The binder covers a patch of helix, strand and loop on a bacterial DUF1330 domain-containing protein, where nonpolar side chains lie beside arginines and exposed backbone. Every structure and binding effect described here is computed, and none is measured.

The target sequence is: MKKSNDKKGYWVAKANVNSPEKQQNYGKLAEAVLEKFKGKFLIRGGRQVTKEGEEYMRNVVVEFPSYKDAVDAYESKEYQDALKVLDGGAERLYAVVEGY

The starting binder, a nanobody, is: QVQLVESGGGLVQAGGSLRLSCAASGSVYNIYAMGWYRQAPGKERELVAAIINNGKINYADSVKGRFTISRDNAKNTVYLQMNSLKPEDTAVYYCNFKLLRDLPFGVRLDDYWGKGTPVTVSS

Here is the predicted structure of the unmutated complex.
């Protein structure tokens, strides 16, 4: 069992893009948040096959150094401002999850 | 790479029907939109029908009520049912897929086009 301070934090999301323009503008702002909080994409819209449940166009996984970093990144002013830019441009299921 | 293969075109008398199919193969994922365009001789290519990933459908005014677009996402295939065909529907019909691709700082739409399938509607 890993030590608690070794556990990473994750953004785990499924998304359908409604507005490519809004998604692009959001993405520019969100990338700065990832740099600030040391987030890195492990999965970013890669090829997928839905085996069970509702299909979403994209799956995204971002890894952060800790669960706290992942929570802080999502709740940061910078990320919340990015979400205002997204403004319904994507339909998302979004969770912040502690790693194993 | 993505390859589109159209089928179902041909010669038909006015009032008749045709069903076009277009199957995509290769690196087909993150599909934003699928659609059909047409180009008559001497004219610009124009939208006929498109279906967006959220299910929203757009038709050209000239085909509303006569044409129906549909899709089979499991087969990466888009269809166009063309009923009540008129001579002015004569054109080469092109399949189009728009795929969403990630950039370092956003996204872009990549367009893929079929080679076209001729439709001729005789009076």

Numbering runs sequentially along each chain, not by an antibody scheme, and every mutation is in the binder. Its three binding loops, CDR1, CDR2 and CDR3, all meet the target. Each trial modifies the current lead, which at first is the starting design.

Where does phenylalanine 105 to asparagine land relative to the current lead? On par, by prediction, so it is not kept. This CDR3 position trades packing against target Glu31 for a backbone-to-backbone hydrogen bond with target Lys28, suggesting that the ring is dispensable.

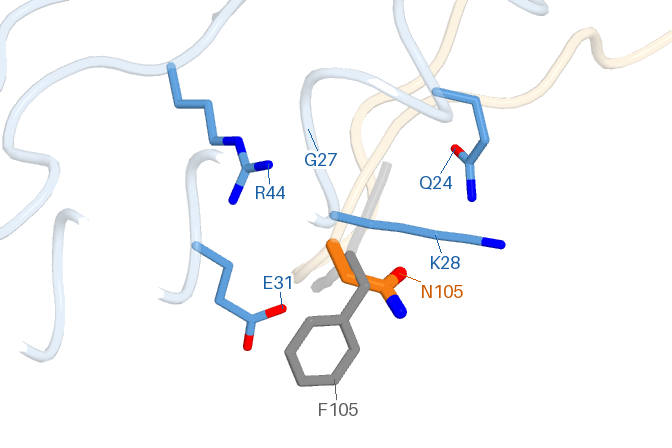
Phenylalanine 105 (gray) to asparagine (orange), with target residues including Lys28 and Glu31 in blue. The close-ups each come from a single predicted structure, whose polar contacts are dashed; a bond that most other predictions lack is treated as absent in the text.

Do serine 27 to glutamine, asparagine 30 to leucine and leucine 100 to glutamine make a weaker or stronger partner? Weaker, the prediction says. Originally, Ser27 hydrogen-bonds to target Arg47, Asn30 bonds to the target's Gly45 backbone, and Leu100 rests against target Val17, Pro20 and Met57. The variant cannot be placed reliably, so its contacts are unknown.

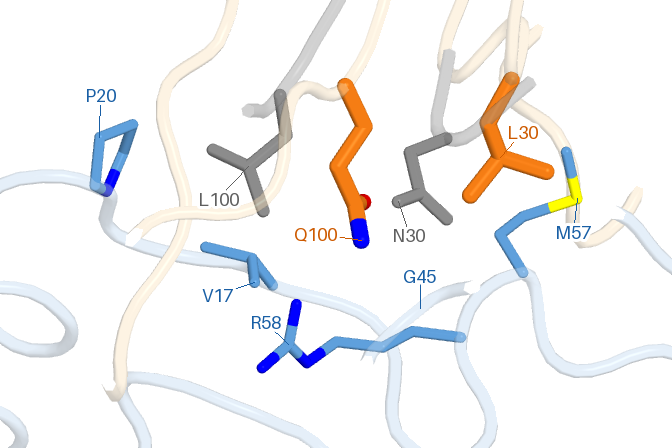
Leucine 100 to glutamine and asparagine 30 to leucine, with target Val17, Gly45 and Met57.

Would phenylalanine 105 to tyrosine strengthen the binder's grip? No, predicted binding stays roughly where it was, and the current lead stands. Either ring lies against target Glu31, and the added hydroxyl seems to contribute little.

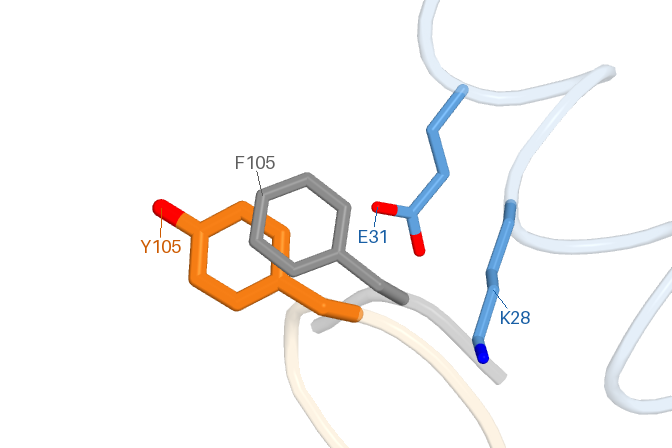
Phenylalanine 105 to tyrosine, with target Lys28 and Glu31.

Where do asparagine 30 to tyrosine and valine 107 to tyrosine place the design? Below the current lead, as modelled. Asn30 bonds to target backbone, while Val107 in CDR3 sits against the target's helical Pro20, Gln23 and Gln24. Large rings may crowd these sites, but no dependable structure emerges to check.

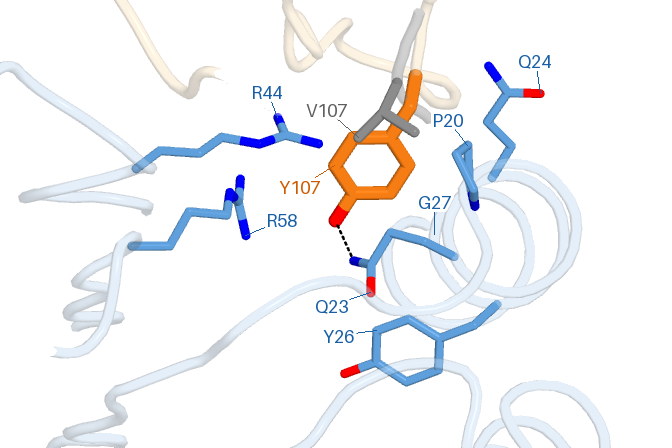
Valine 107 to tyrosine, with target Pro20, Gln23 and Gln24.

Is the binder weaker or stronger with tyrosine 32 to arginine, asparagine 53 to glutamine and valine 107 to aspartate? Weaker in the prediction, with its placement uncertain. Tyr32 and Val107 both touch target Pro20, and Asn53 bonds to the target's Val17 backbone. Charges beside a nonpolar proline could be costly, though no mutation is isolated.

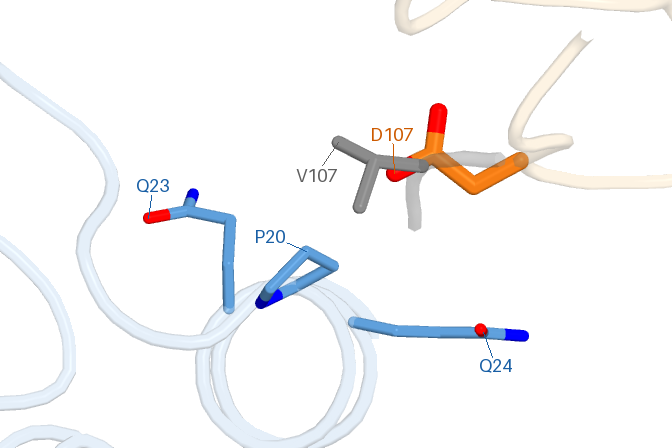
Valine 107 to aspartate, overlaid on the earlier design's pose, with target Pro20, Gln23 and Gln24.

Would asparagine 30 to leucine, aspartate 102 to serine and phenylalanine 105 to serine tighten the grip? No, they are predicted to weaken it, and no trustworthy pose results. Serine cannot reproduce Asp102's salt bridges with target Arg44 and Arg58, and leucine's side chain cannot hydrogen-bond to target Gly45. Either loss could matter.

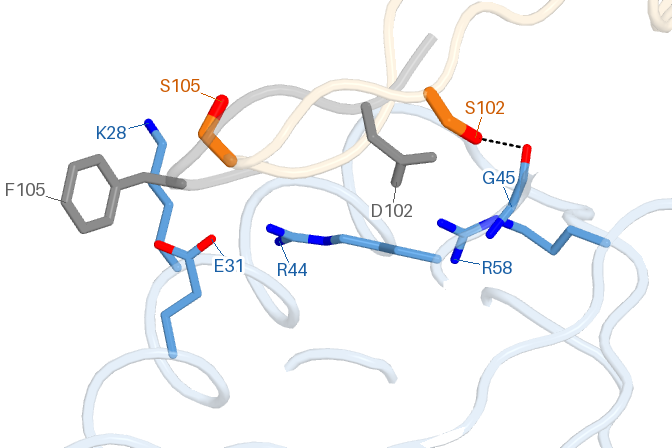
Aspartate 102 and phenylalanine 105 to serine, with target Glu31, Arg44 and Arg58.

Where does the pairing of tyrosine 32 to phenylalanine and phenylalanine 105 to asparagine land? Level with the current lead in predicted binding, so neither is adopted. Phe32 keeps its contact with target Pro20 but gives up a hydrogen bond to the target's Asn18 backbone, apparently an expendable one. Asn105 only grazes the target.

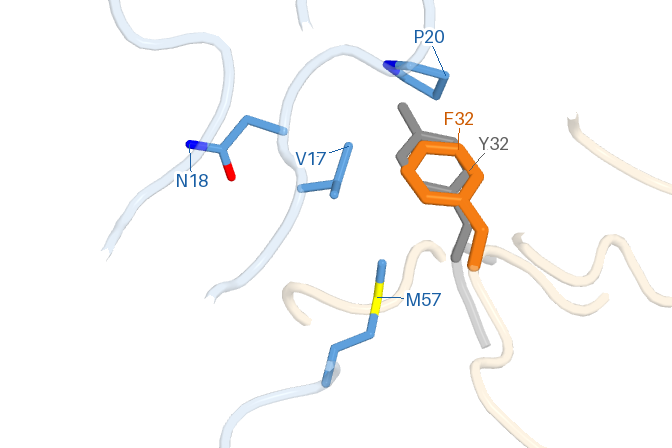
Tyrosine 32 to phenylalanine, with target Asn18 and Pro20.

Do tyrosine 32 to arginine and leucine 100 to alanine give a weaker or stronger partner? Weaker, as computed. Both original side chains cover target Pro20. Adding charge while removing nonpolar bulk plausibly spoils that cover, although the variant's position is too uncertain to tell.

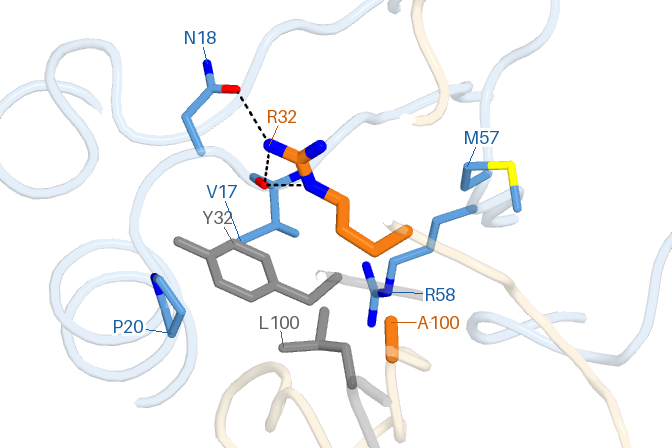
Tyrosine 32 to arginine and leucine 100 to alanine, with target Val17, Pro20 and Met57.

Would tyrosine 32 to phenylalanine, asparagine 53 to glutamine and leucine 103 to valine strengthen the grip? Yes, predicted binding improves, and this becomes the current lead. The longer Gln53 in CDR2 retains its contacts with target Val17 and Met57 and adds a hydrogen bond to target Asn18. Phe32 still covers target Pro20. Val103 keeps its backbone bond to target Arg44, and binder Gly106 gains one too. The credit belongs to the set.

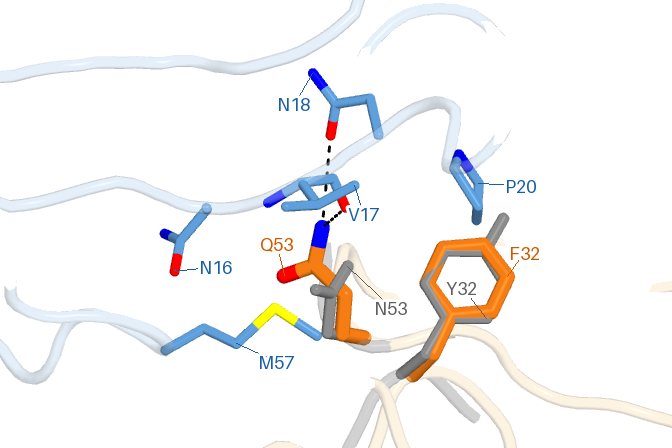
Tyrosine 32 to phenylalanine and asparagine 53 to glutamine, with target Val17, Asn18 and Pro20.

Where does asparagine 30 to glutamine land against the current lead? Above it, by prediction, and it is carried forward. This CDR1 amide still bonds to the target's Gly45 backbone, but now also packs against target Gly45 and Arg58 and hydrogen-bonds to that arginine. One extra methylene seems to supply reach while preserving the polar chemistry.

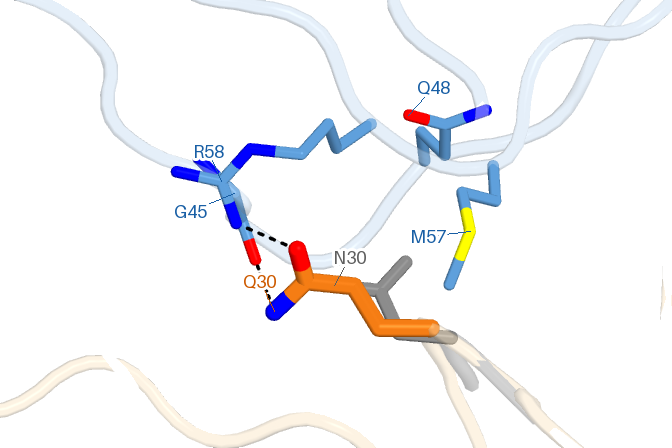
Asparagine 30 to glutamine, with target Gly45, Met57 and Arg58.

Does leucine 100 to lysine make a weaker or stronger partner? Far weaker, the prediction indicates, with no reliable pose. Leu100 nestles against target Val17, Pro20 and Met57. Lysine there would probably have to shed water from its charge with no compensating partner.

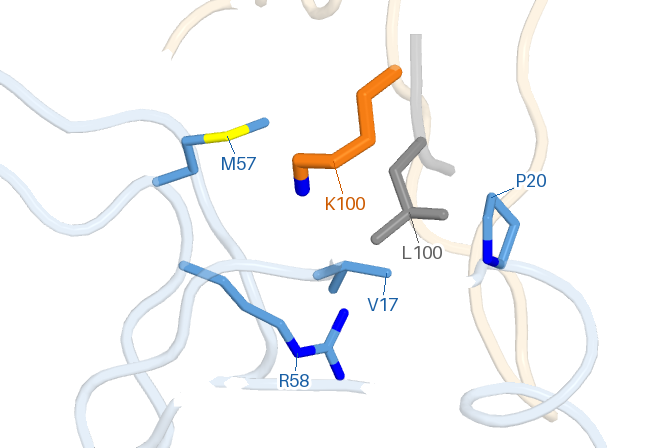
Leucine 100 to lysine, with target Val17, Pro20 and Met57.

Would glycine 26 to serine, leucine 100 to tyrosine and aspartate 102 to methionine improve the grip? No, the modelled grip weakens greatly. Position 26 loses its backbone bond to target Arg47, and Tyr100 bonds to the target's Met57 backbone but leaves Val17 and Pro20. Met102 touches target Gly45 and Arg58 without salt bridges, and binder Gln30 loses its bond to that arginine. New hydrogen bonds elsewhere apparently cannot compensate.

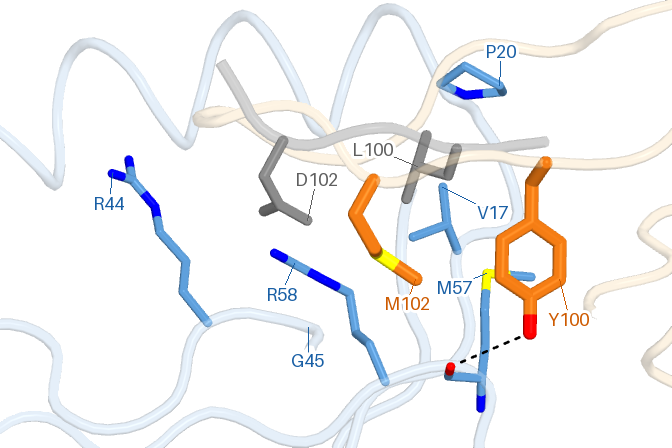
Aspartate 102 to methionine and leucine 100 to tyrosine, with target Arg44, Met57 and Arg58.

Where do asparagine 54 to glycine and phenylalanine 105 to asparagine put the design? Above the current lead, as computed, and both are kept. Asn105 meets target Lys28 and bonds through its backbone to target Glu31, while Gly54 hardly makes contact. Binder Phe32 and Gln53 gain packing against target Val17, and framework Asn73 bonds to target Glu55, though CDR1 loses other contacts. Asn105 is neutral in earlier trials, so glycine's flexibility may help, but the background has changed too.

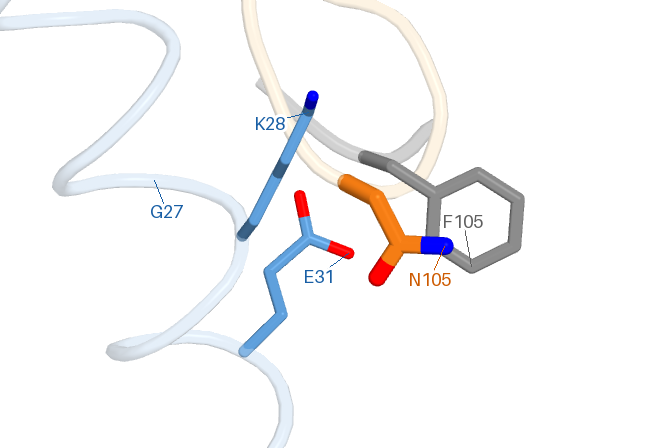
Phenylalanine 105 to asparagine, with target Gly27, Lys28 and Glu31.

Is the binder weaker or stronger with asparagine 105 to tryptophan and glycine 106 to tyrosine? Much weaker, by prediction. Trp105 merely brushes target Lys28 and Glu31, and Tyr106 leans on target Gln24 while losing the backbone bond to target Arg44. Adjacent bulky rings may distort this stretch of CDR3.

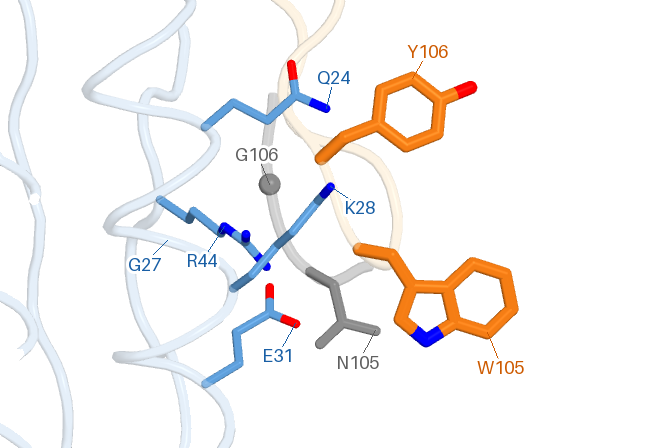
Asparagine 105 to tryptophan and glycine 106 to tyrosine, with target Gln24, Glu31 and Arg44.

Would tyrosine 29 to tryptophan, glutamine 53 to phenylalanine and aspartate 102 to histidine strengthen binding? No, it is predicted to fall sharply. Trp29 gains contacts on the target's Gly45 to Arg47 loop, but Phe53 cannot hydrogen-bond to target Val17. His102 bonds to the target's Arg44 backbone and forfeits the salt bridges, while binder Asn73 leaves target Glu55. The polar losses probably outweigh the new packing.

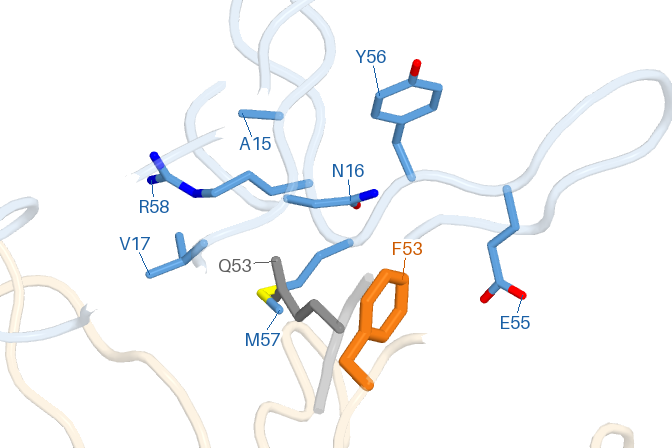
Glutamine 53 to phenylalanine, with target Asn16, Val17, Glu55 and Met57.

Where does a variant with isoleucine 31 to arginine, glycine 54 to aspartate and proline 104 to lysine land? Far below the current lead in the prediction. Arg31 gains a salt bridge with target Glu55, but Asp54 and Lys104 scarcely engage. Binder Phe32 loses target Val17, and binder Gly106 loses its bond to target Arg44. Replacing glycine and proline may reshape the loops.

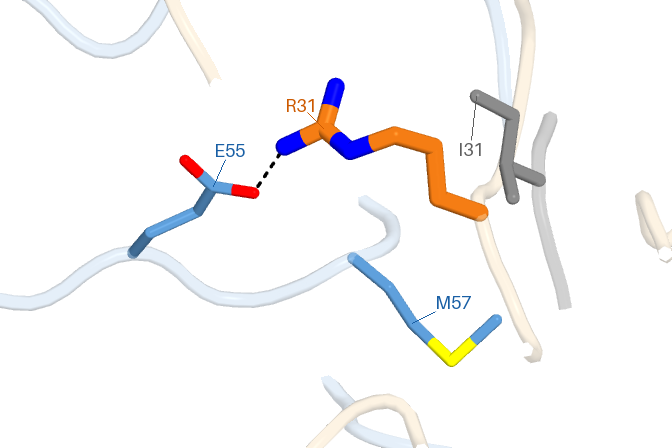
Isoleucine 31 to arginine, with target Glu55 and Met57.

Do glutamine 53 to asparagine and valine 103 to leucine, both starting residues, make a weaker or stronger partner? Far weaker, as modelled. The shorter Asn53 still bonds to the target's Val17 backbone but stops packing against that residue, and binder Asn73 loses packing with target Glu55. Leu103 keeps the bond to target Arg44. These modest changes do not fully explain so large a drop.

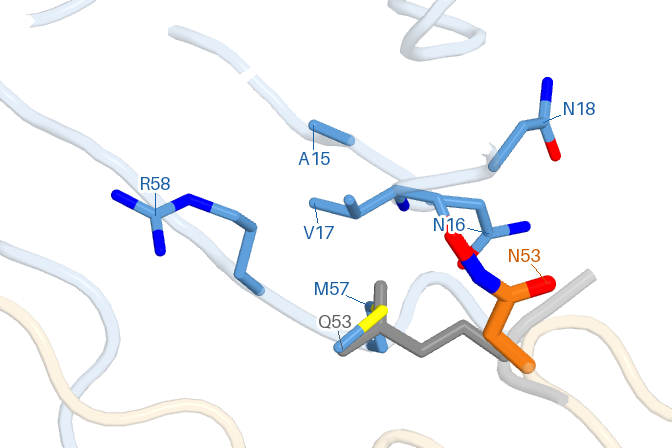
Glutamine 53 to asparagine, with target Asn16, Val17 and Met57.

Would leucine 100 to methionine, glycine 106 to glutamine and valine 107 to leucine strengthen the grip? Yes, predicted binding strengthens, and all three join the current lead. Met100 preserves nonpolar contact with target Val17. Leu107 holds target Gln23 and Gln24, reaches target Pro20 and adds a backbone bond to Gln24. This may offset the backbone bonds to target Arg44 lost at binder positions 103 and 106, though no mutation is tested alone.

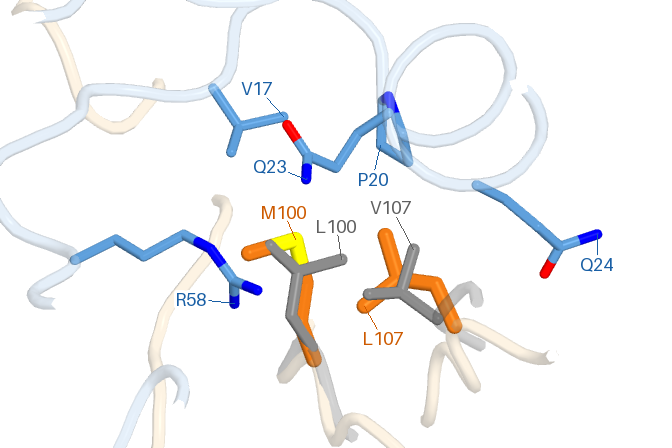
Valine 107 to leucine and leucine 100 to methionine, with target Val17, Pro20 and Gln24.

Where do glycine 26 to aspartate and phenylalanine 32 to methionine leave the design? Far below the current lead, by prediction. Position 26 only skims target Arg47 either way. Met32 keeps target Val17 and Pro20 but loses Asn18, while binder Gln30 loses its bond to target Gly45 and binder Ile31 leaves target Met57. CDR1 may have shifted, despite new contacts in CDR2.

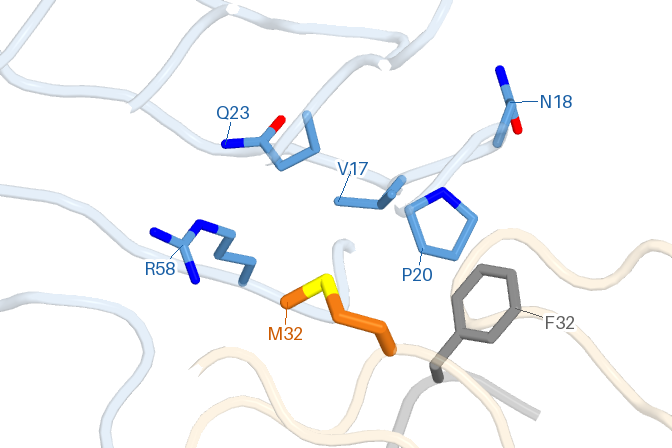
Phenylalanine 32 to methionine, with target Val17, Asn18 and Pro20.

The best design overall carries Gln30, Phe32, Gln53, Gly54, Met100, Val103, Asn105, Gln106 and Leu107. It is predicted to bind far better than the start, with a confidently modelled interface.

Its sequence is: QVQLVESGGGLVQAGGSLRLSCAASGSVYQIFAMGWYRQAPGKERELVAAIIQGGKINYADSVKGRFTISRDNAKNTVYLQMNSLKPEDTAVYYCNFKLMRDVPNQLRLDDYWGKGTPVTVSS

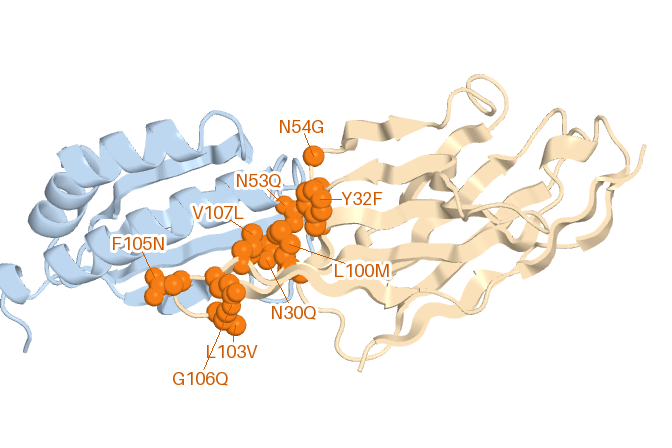
The whole complex, with the target pale blue, the binder pale orange and side chains changed from the start as orange spheres.

The predictions favor a binder that covers target Val17, Pro20 and the adjoining helix with nonpolar side chains: phenylalanine at 32, leucine or methionine at 100, and leucine at 107 and 109. Around these they favor long amides, with Gln30 reaching target Gly45 and Arg58, and Gln53 reaching the target's Val17 backbone. Binder Asp102 pairs with target Arg44 and Arg58, and binder Asn73 with target Glu55. Position 105 is more permissive, accepting phenylalanine, tyrosine or asparagine.

The clearest thing to avoid is lysine at 100. With less certainty, because these mutations come in groups, the predictions also disfavor charge at 32 or 107, leucine or tyrosine at 30, paired bulky rings at 105 and 106, and the loss of aspartate at 102.